Mutating a nanobody against a DUF4258 protein

The target is a DUF4258 domain-containing protein from Rubrobacteraceae: MRKLRGMKITFLPHALEQMSKRGISEDEARAALEEADEEGAANLGRLYAQKRFGRRRIRVIYNQGADEAVVVSVMLRRREGGA

The starting nanobody, numbered sequentially along its chain: QVQLQESGGGLVAAGGSLRLSCAASGNTSGVRDMGWYRQAPGKERELVASIARSGYKDYADSVKGRFTISRDNAKNTVYLAMASLKPEDTAVYYCAAVVYEYSSDDPDYVEEILYWGQGTQVTVSS

Predicted starting complex, target first:
């Protein structure tokens, strides 16, 4: 079971830019990391954590360090239909 | 589409050095992360090093202290300086780039696409 609660989270400039452009709060990105609905391997040896917030799915791409998670990118995944 | 062109591979004696380059061309405005993988005969392709546009770097444990990744954002080019080469470093080295491509249906959504170079052979003789 992955546990990121209480871990230092560093957002790289690109991640901050994407959060600003897409209206994603730091709280939402942190919740995606800490309480992911889906997680797995991402490109270039990174990890992803994803969480649904209503009809939006927020995916955080990060590297896991010993003492911190380094967030490289934050993105919106396509909305599920009206169900 | 993005095209990746590698160069700098070859034959080198153990203890020697090589510098690989990989230039991205085509629709490069979305190129964010770049990196290097390698694949030795009979083994799976493995990550060697990666570098974010900001300069954030990561390395496989087996190459830390010997290899250095760097990039020139203006040229969309990534470099891998390899020093203290060992026979175990013999492999085909592949450039990779993560590109963000916007959805034509909804520009708020961005997909991450991984592109690969053709590979360049590095052979380290004992």

All structures and outcomes here are model predictions, untested by experiment.

Q: In the binder's CDR1, Arg32 hydrogen-bonds to target His14, while Asp33 contacts target Leu44 and forms a salt bridge with Arg46. CDR2's Tyr56 rests on target Leu12, Asn63 and Val70. What does R32I+D33K+Y56W do?

A: It is predicted to be strongly deleterious, with no reliable binding mode, so the starting design remains the baseline. Lysine may repel target Arg46, though any of the mutations could be responsible.

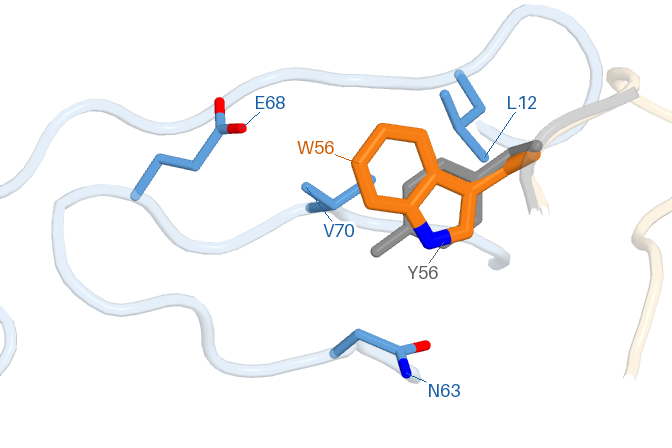
Y56W overlaid on the earlier pose near target Leu12, Asn63 and Val70, with the old side chain gray, the new orange and the target blue. These views use one predicted model apiece and draw its polar contacts as dashes; the text follows the consensus of the predictions, so the two can differ.

Q: Binder Ser50 in CDR2 adjoins target Leu44, and Tyr109 in CDR3 lies along target Leu76, Arg77 and Arg78. How does D33E+S50T+Y109A fare?

A: This step is predicted to be deleterious and is dropped. The pose is uncertain, but crowding around Leu44 or losing the aromatic ring could explain it.

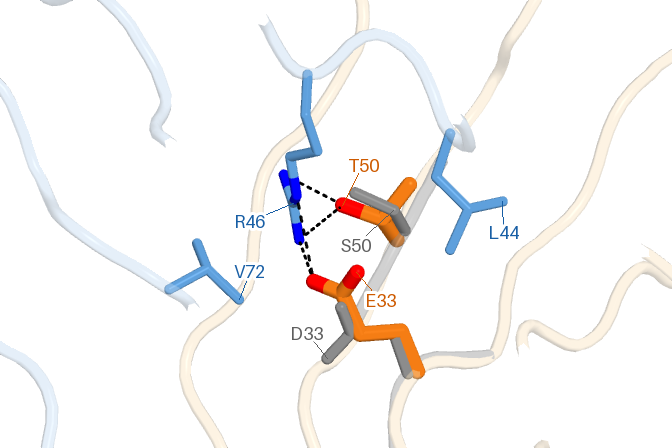
D33E+S50T beside target Leu44, Arg46 and Val72.

Q: The binder's Glu112, in CDR3, only grazes target Asn43. What about E112V?

A: The mutation is predicted to be strongly deleterious and is discarded. No dependable pose emerges, and so faint an original contact does not explain the loss.

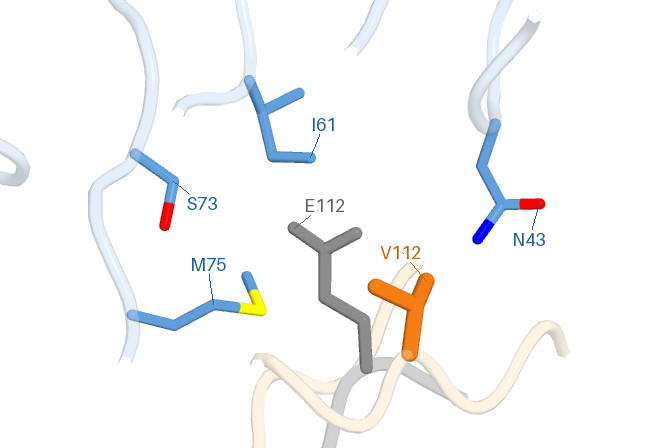
E112V overlaid on the earlier pose near target Asn43, Ile61 and Met75.

Q: S50H alone puts a ring where the binder's serine meets target Leu44. What follows?

A: A strongly deleterious effect is predicted, and Ser50 stays. The placement is unresolved; histidine is probably too bulky here.

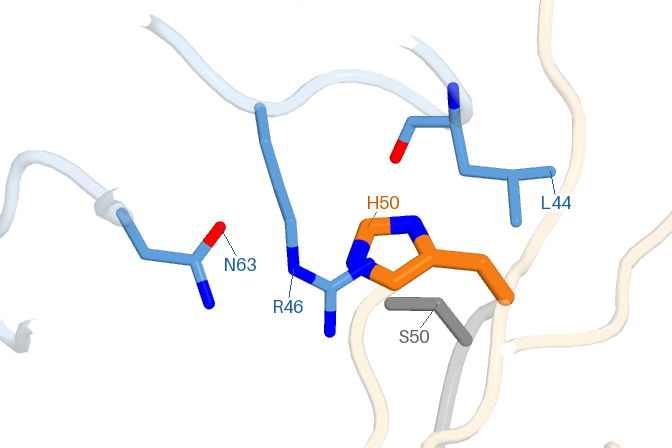
S50H near target Leu44, Arg46 and Asn63.

Q: How does D33Y do, replacing the binder's acidic partner for target Arg46 with an aromatic residue?

A: It is predicted to be strongly deleterious and is set aside, with no trustworthy pose. Lost charge, added bulk or both may be the cause.

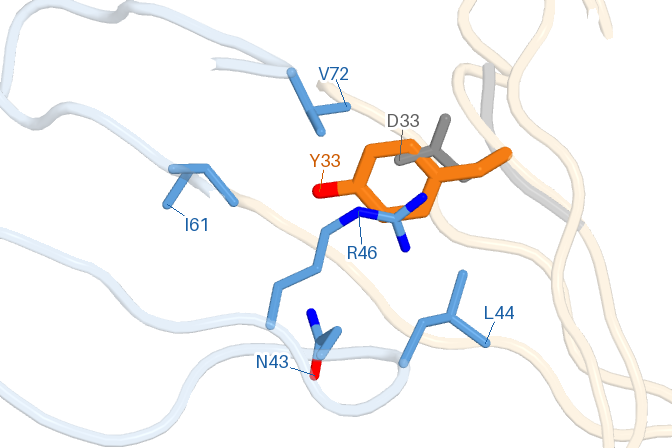
D33Y overlaid on the earlier pose near target Leu44 and Arg46.

Q: Binder Asp58 in CDR2 hydrogen-bonds to target Asn63. What happens with D33N+D58T+Y109F, which also alters the partners of target Arg46 and the Leu76 to Arg78 stretch?

A: The combination is predicted to be strongly deleterious and is rejected. Its binding mode is unclear. Asparagine cannot form the salt bridge, but that effect is not isolated.

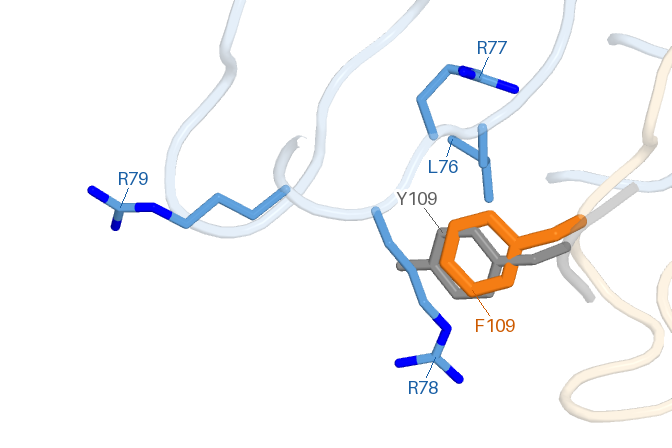
Y109F beside target Leu76, Arg77 and Arg78.

Q: D33A trims the binder's side chain facing target Leu44 and Arg46 to a methyl group. What is the result?

A: It too is predicted to be strongly deleterious, without a settled pose, so Asp33 stays. Since alanine adds no bulk, the carboxylate itself likely matters.

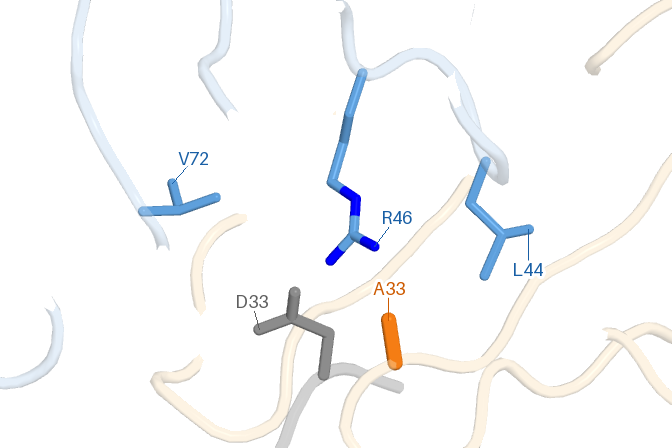
D33A near target Leu44, Arg46 and Val72.

Q: CDR3's Tyr102 brushes target Arg22. How does R32L+Y56F+Y102R+E112Q fare, also changing the binder's contacts with target His14, the Leu12 patch and Asn43?

A: It is predicted to be neutral, leaving the baseline unchanged. Binder Leu32 still contacts His14, which gains a hydrogen bond from binder Arg53. Phe56 keeps the tyrosine's partners, Gln112 reaches target Met75, and Arg102 finds no lasting partner. The hydroxyl of Tyr56 seems dispensable.

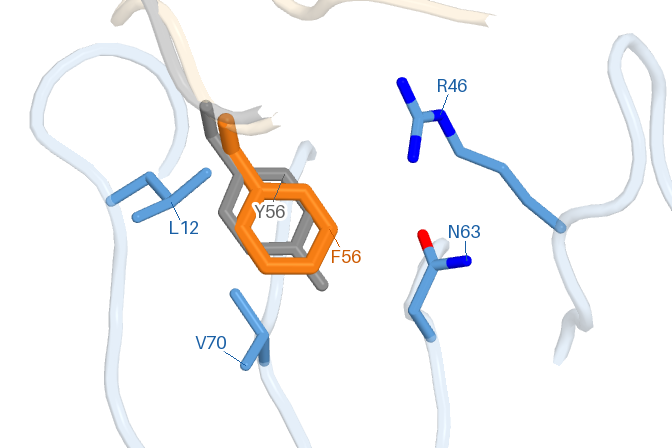
Y56F among target Leu12, Arg46, Asn63 and Val70.

Q: In CDR3, Ala96 lightly touches target Leu44, and Pro107, like Tyr102, skims target Arg22. What does D33E+A96M+Y102W+P107L do?

A: The prediction is strongly deleterious, with no credible pose, and the step is dropped. Glutamate may be too long at binder position 33, but the other enlarged side chains could also interfere.

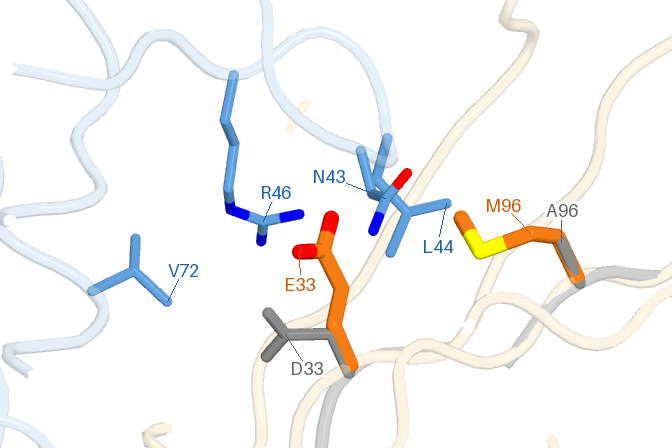
D33E+A96M overlaid on the earlier pose near target Asn43, Leu44 and Arg46.

Q: What if Y56N swaps the binder's ring on target Leu12, Asn63 and Val70 for a short amide?

A: This is predicted to be strongly deleterious and is not kept. The pose is indeterminate; asparagine is probably too small to cover this largely nonpolar patch.

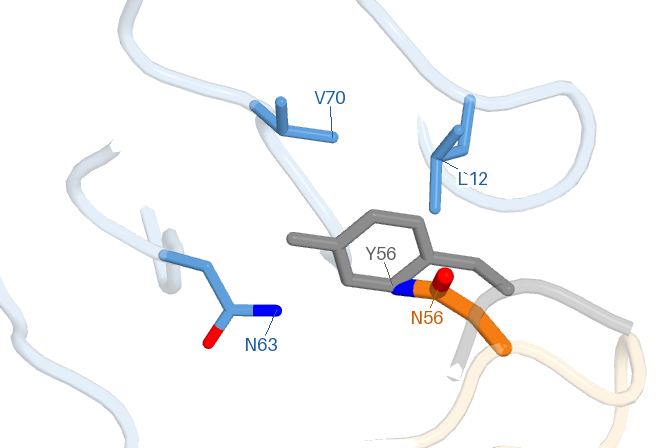
Y56N near target Leu12, Asn63 and Val70.

Q: Binder Ser54 in CDR2 sits against target Pro13. How does S54P fare?

A: It is predicted to be beneficial and becomes the baseline. Pro54 keeps that contact, and binder Arg53 now leans on target His14. Proline may steady the loop in a suitable shape.

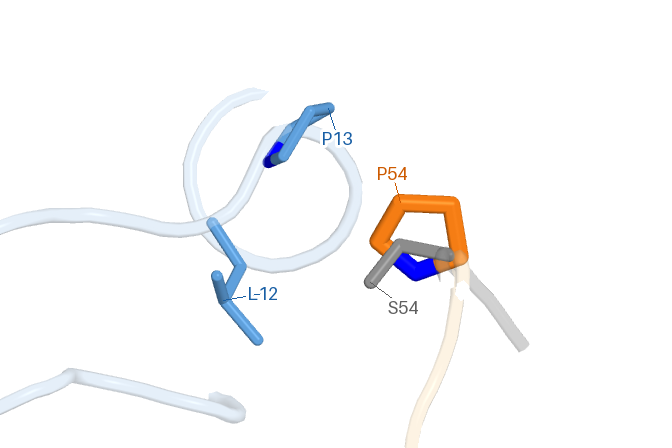
S54P beside target Leu12 and Pro13.

Q: Binder Arg32 now touches target His14 and Ser73, close to the like-charged Arg46. Tyr56 covers the Leu12 patch, and CDR3's Asp108 makes a backbone hydrogen bond with target Arg22. What about R32E+Y56R+D108R?

A: Together they are predicted to be beneficial and are carried forward. Glu32 hydrogen-bonds to target His14 and Gln18. Arg56 keeps Leu12 covered and bonds to Asn63, despite nearing Arg46, while Arg108 makes little contact. Binder Asp58 trades Asn63 for a salt bridge with Arg46, and Glu112 pairs with target Arg59. Relieving repulsion at position 32 may help, but no mutation is tested separately.

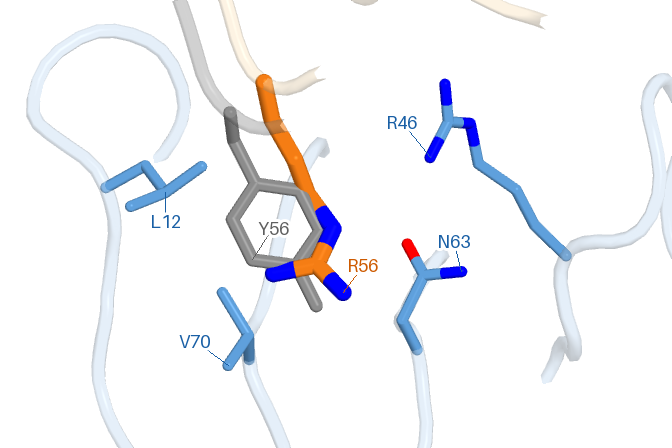
Y56R among target Leu12, Arg46, Asn63 and Val70.

Q: CDR3's Tyr100 hydrogen-bonds to target Ser73 and rests on Met75. What does Y100E do?

A: The effect is predicted to be neutral, so the baseline stands. Glu100 bonds to target Gln18 and forms a salt bridge with Arg22. Those gains may be offset by losing the ring's contacts, along with the links from binder Ser50 and Glu112 to target Arg46 and Arg59.

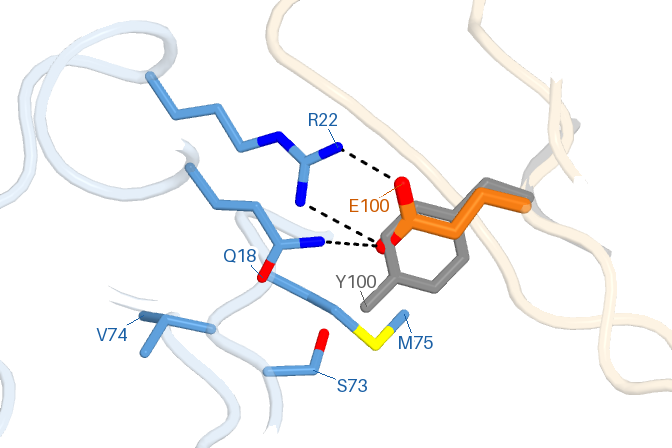
Y100E near target Gln18, Arg22, Ser73 and Met75.

Q: CDR3's Val98 lies against target Asn43 and Leu44, Arg56 against Leu12 and Asn63, and Tyr102 at the edge of Arg22. How does R56Y+V98Y+Y102Q fare?

A: It is predicted to be strongly deleterious and is abandoned, with no convincing pose. Earlier baselines accommodate Tyr56, so crowding by Tyr98 is a plausible, unproven cause.

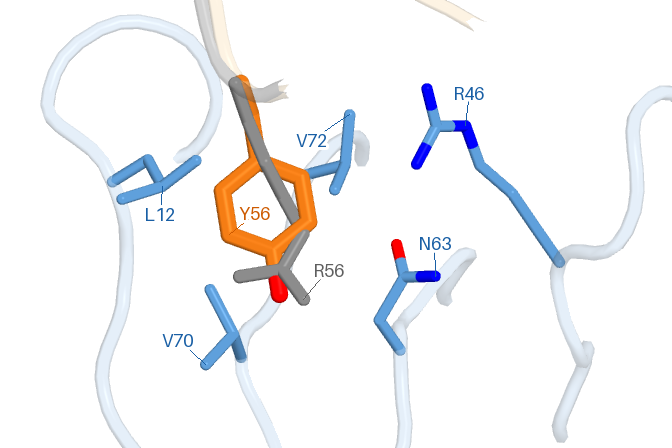
R56Y near target Leu12, Asn63, Val70 and Val72.

Q: Y100H offers a smaller ring where the binder's tyrosine meets target Ser73 and Met75. What follows?

A: A beneficial effect is predicted, giving a new baseline. His100 hydrogen-bonds to target Arg22 while staying on Met75. Binder Glu112 shifts from target Arg59 to Asn43, and Ser50 releases Arg46. Unlike glutamate, histidine combines polar bonding with ring packing, which may explain its advantage.

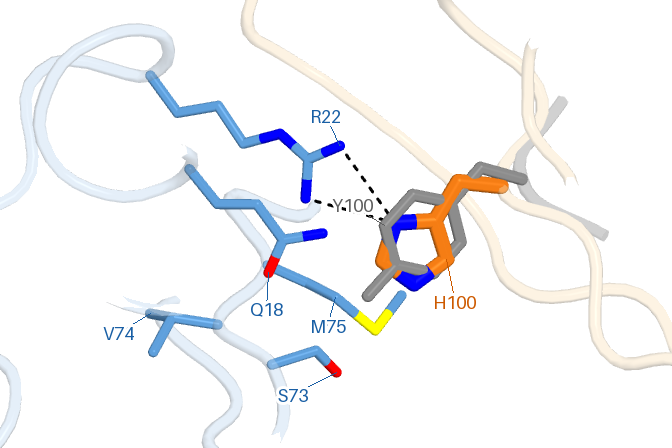
Y100H near target Gln18, Arg22, Ser73 and Met75.

Q: CDR3's Ser103 is now only just in reach of target Arg78. What about S103E?

A: It is predicted to be neutral and is not adopted. Glu103 does form a salt bridge with Arg78, but perhaps gains little over interacting with water.

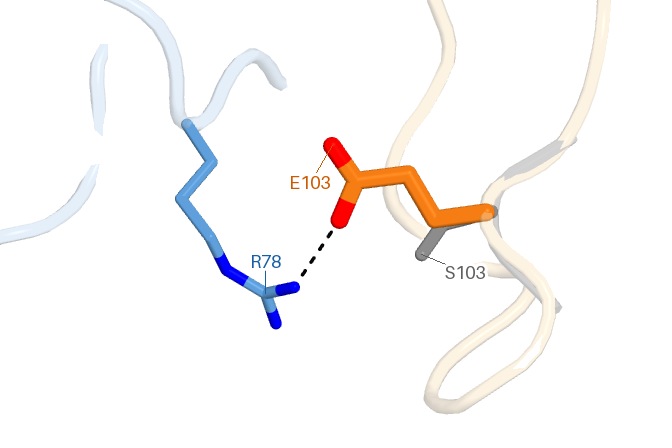
S103E beside target Arg78.

Q: Binder Pro54 touches target Leu12 and His14, Arg56 sits on the Leu12 patch near Arg46, and Asp58 pairs with Arg46. CDR3's Val110 contacts target Arg22 and Met75 and shares a backbone hydrogen bond with Leu76. How does P54D+R56Y+D58N+V110A fare?

A: The set is predicted to be beneficial and is kept. Asp54 bonds to the backbone of target His14. Tyr56 extends to Val72, its backbone bonding to Arg46. Asn58 bonds to Asn63 and the Gly45 backbone, and Ala110 retains the Leu76 link. Binder His100 switches to target Gln18, while Tyr102 bonds to Arg22. Less repulsion and broader packing may contribute, though the credit cannot be divided.

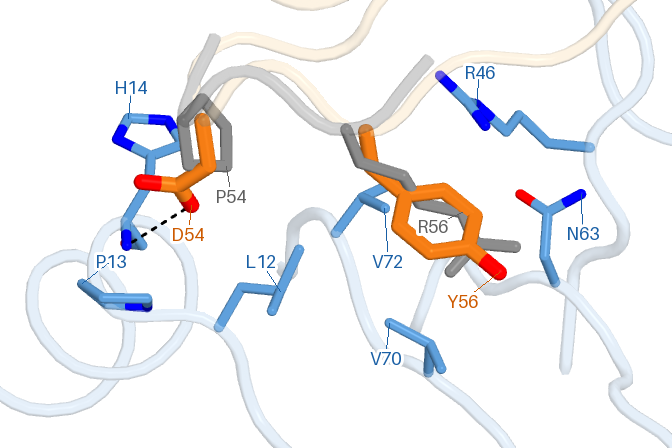
R56Y+P54D among target Leu12, His14, Arg46, Val70 and Val72.

The best design carries R32E+S54D+D58N+Y100H+D108R+V110A and is predicted to be far better than the start: QVQLQESGGGLVAAGGSLRLSCAASGNTSGVEDMGWYRQAPGKERELVASIARDGYKNYADSVKGRFTISRDNAKNTVYLAMASLKPEDTAVYYCAAVVHEYSSDDPRYAEEILYWGQGTQVTVSS

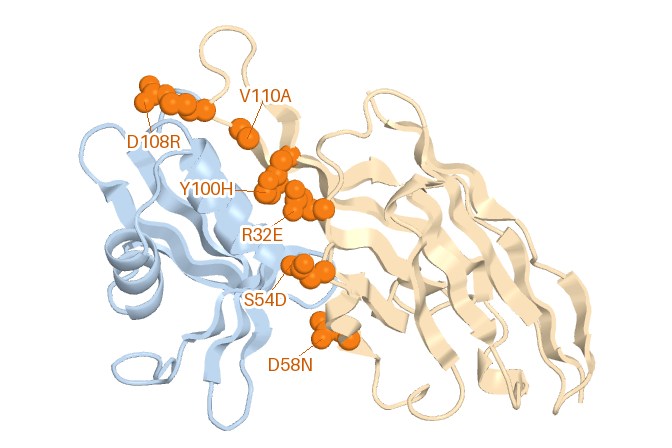
The final complex, with the target pale blue, the binder pale orange and side chains that differ from the start as orange spheres.

The predictions favor a binder that surrounds target Leu44 with Asp33, Tyr37, Leu47, Ser50 and Val98, with Asp33 also pairing with target Arg46. Binder position 56 needs enough reach to cover target Leu12 and Val70: tyrosine serves, and phenylalanine and arginine are tolerated in combinations. Glu32 and Asp54 suit target His14, and Asn58 suits Asn63, though these arrive only alongside other mutations. In CDR3, the models favor histidine at 100 against target Met75, with Tyr109 along Leu76 to Arg78 and acidic residues facing target Arg59, Arg77 and Arg78.

The same predictions argue against replacing Asp33, adding bulk at 50, placing a short polar residue at 56 or putting valine at 112. An extra salt bridge does not by itself ensure a predicted gain.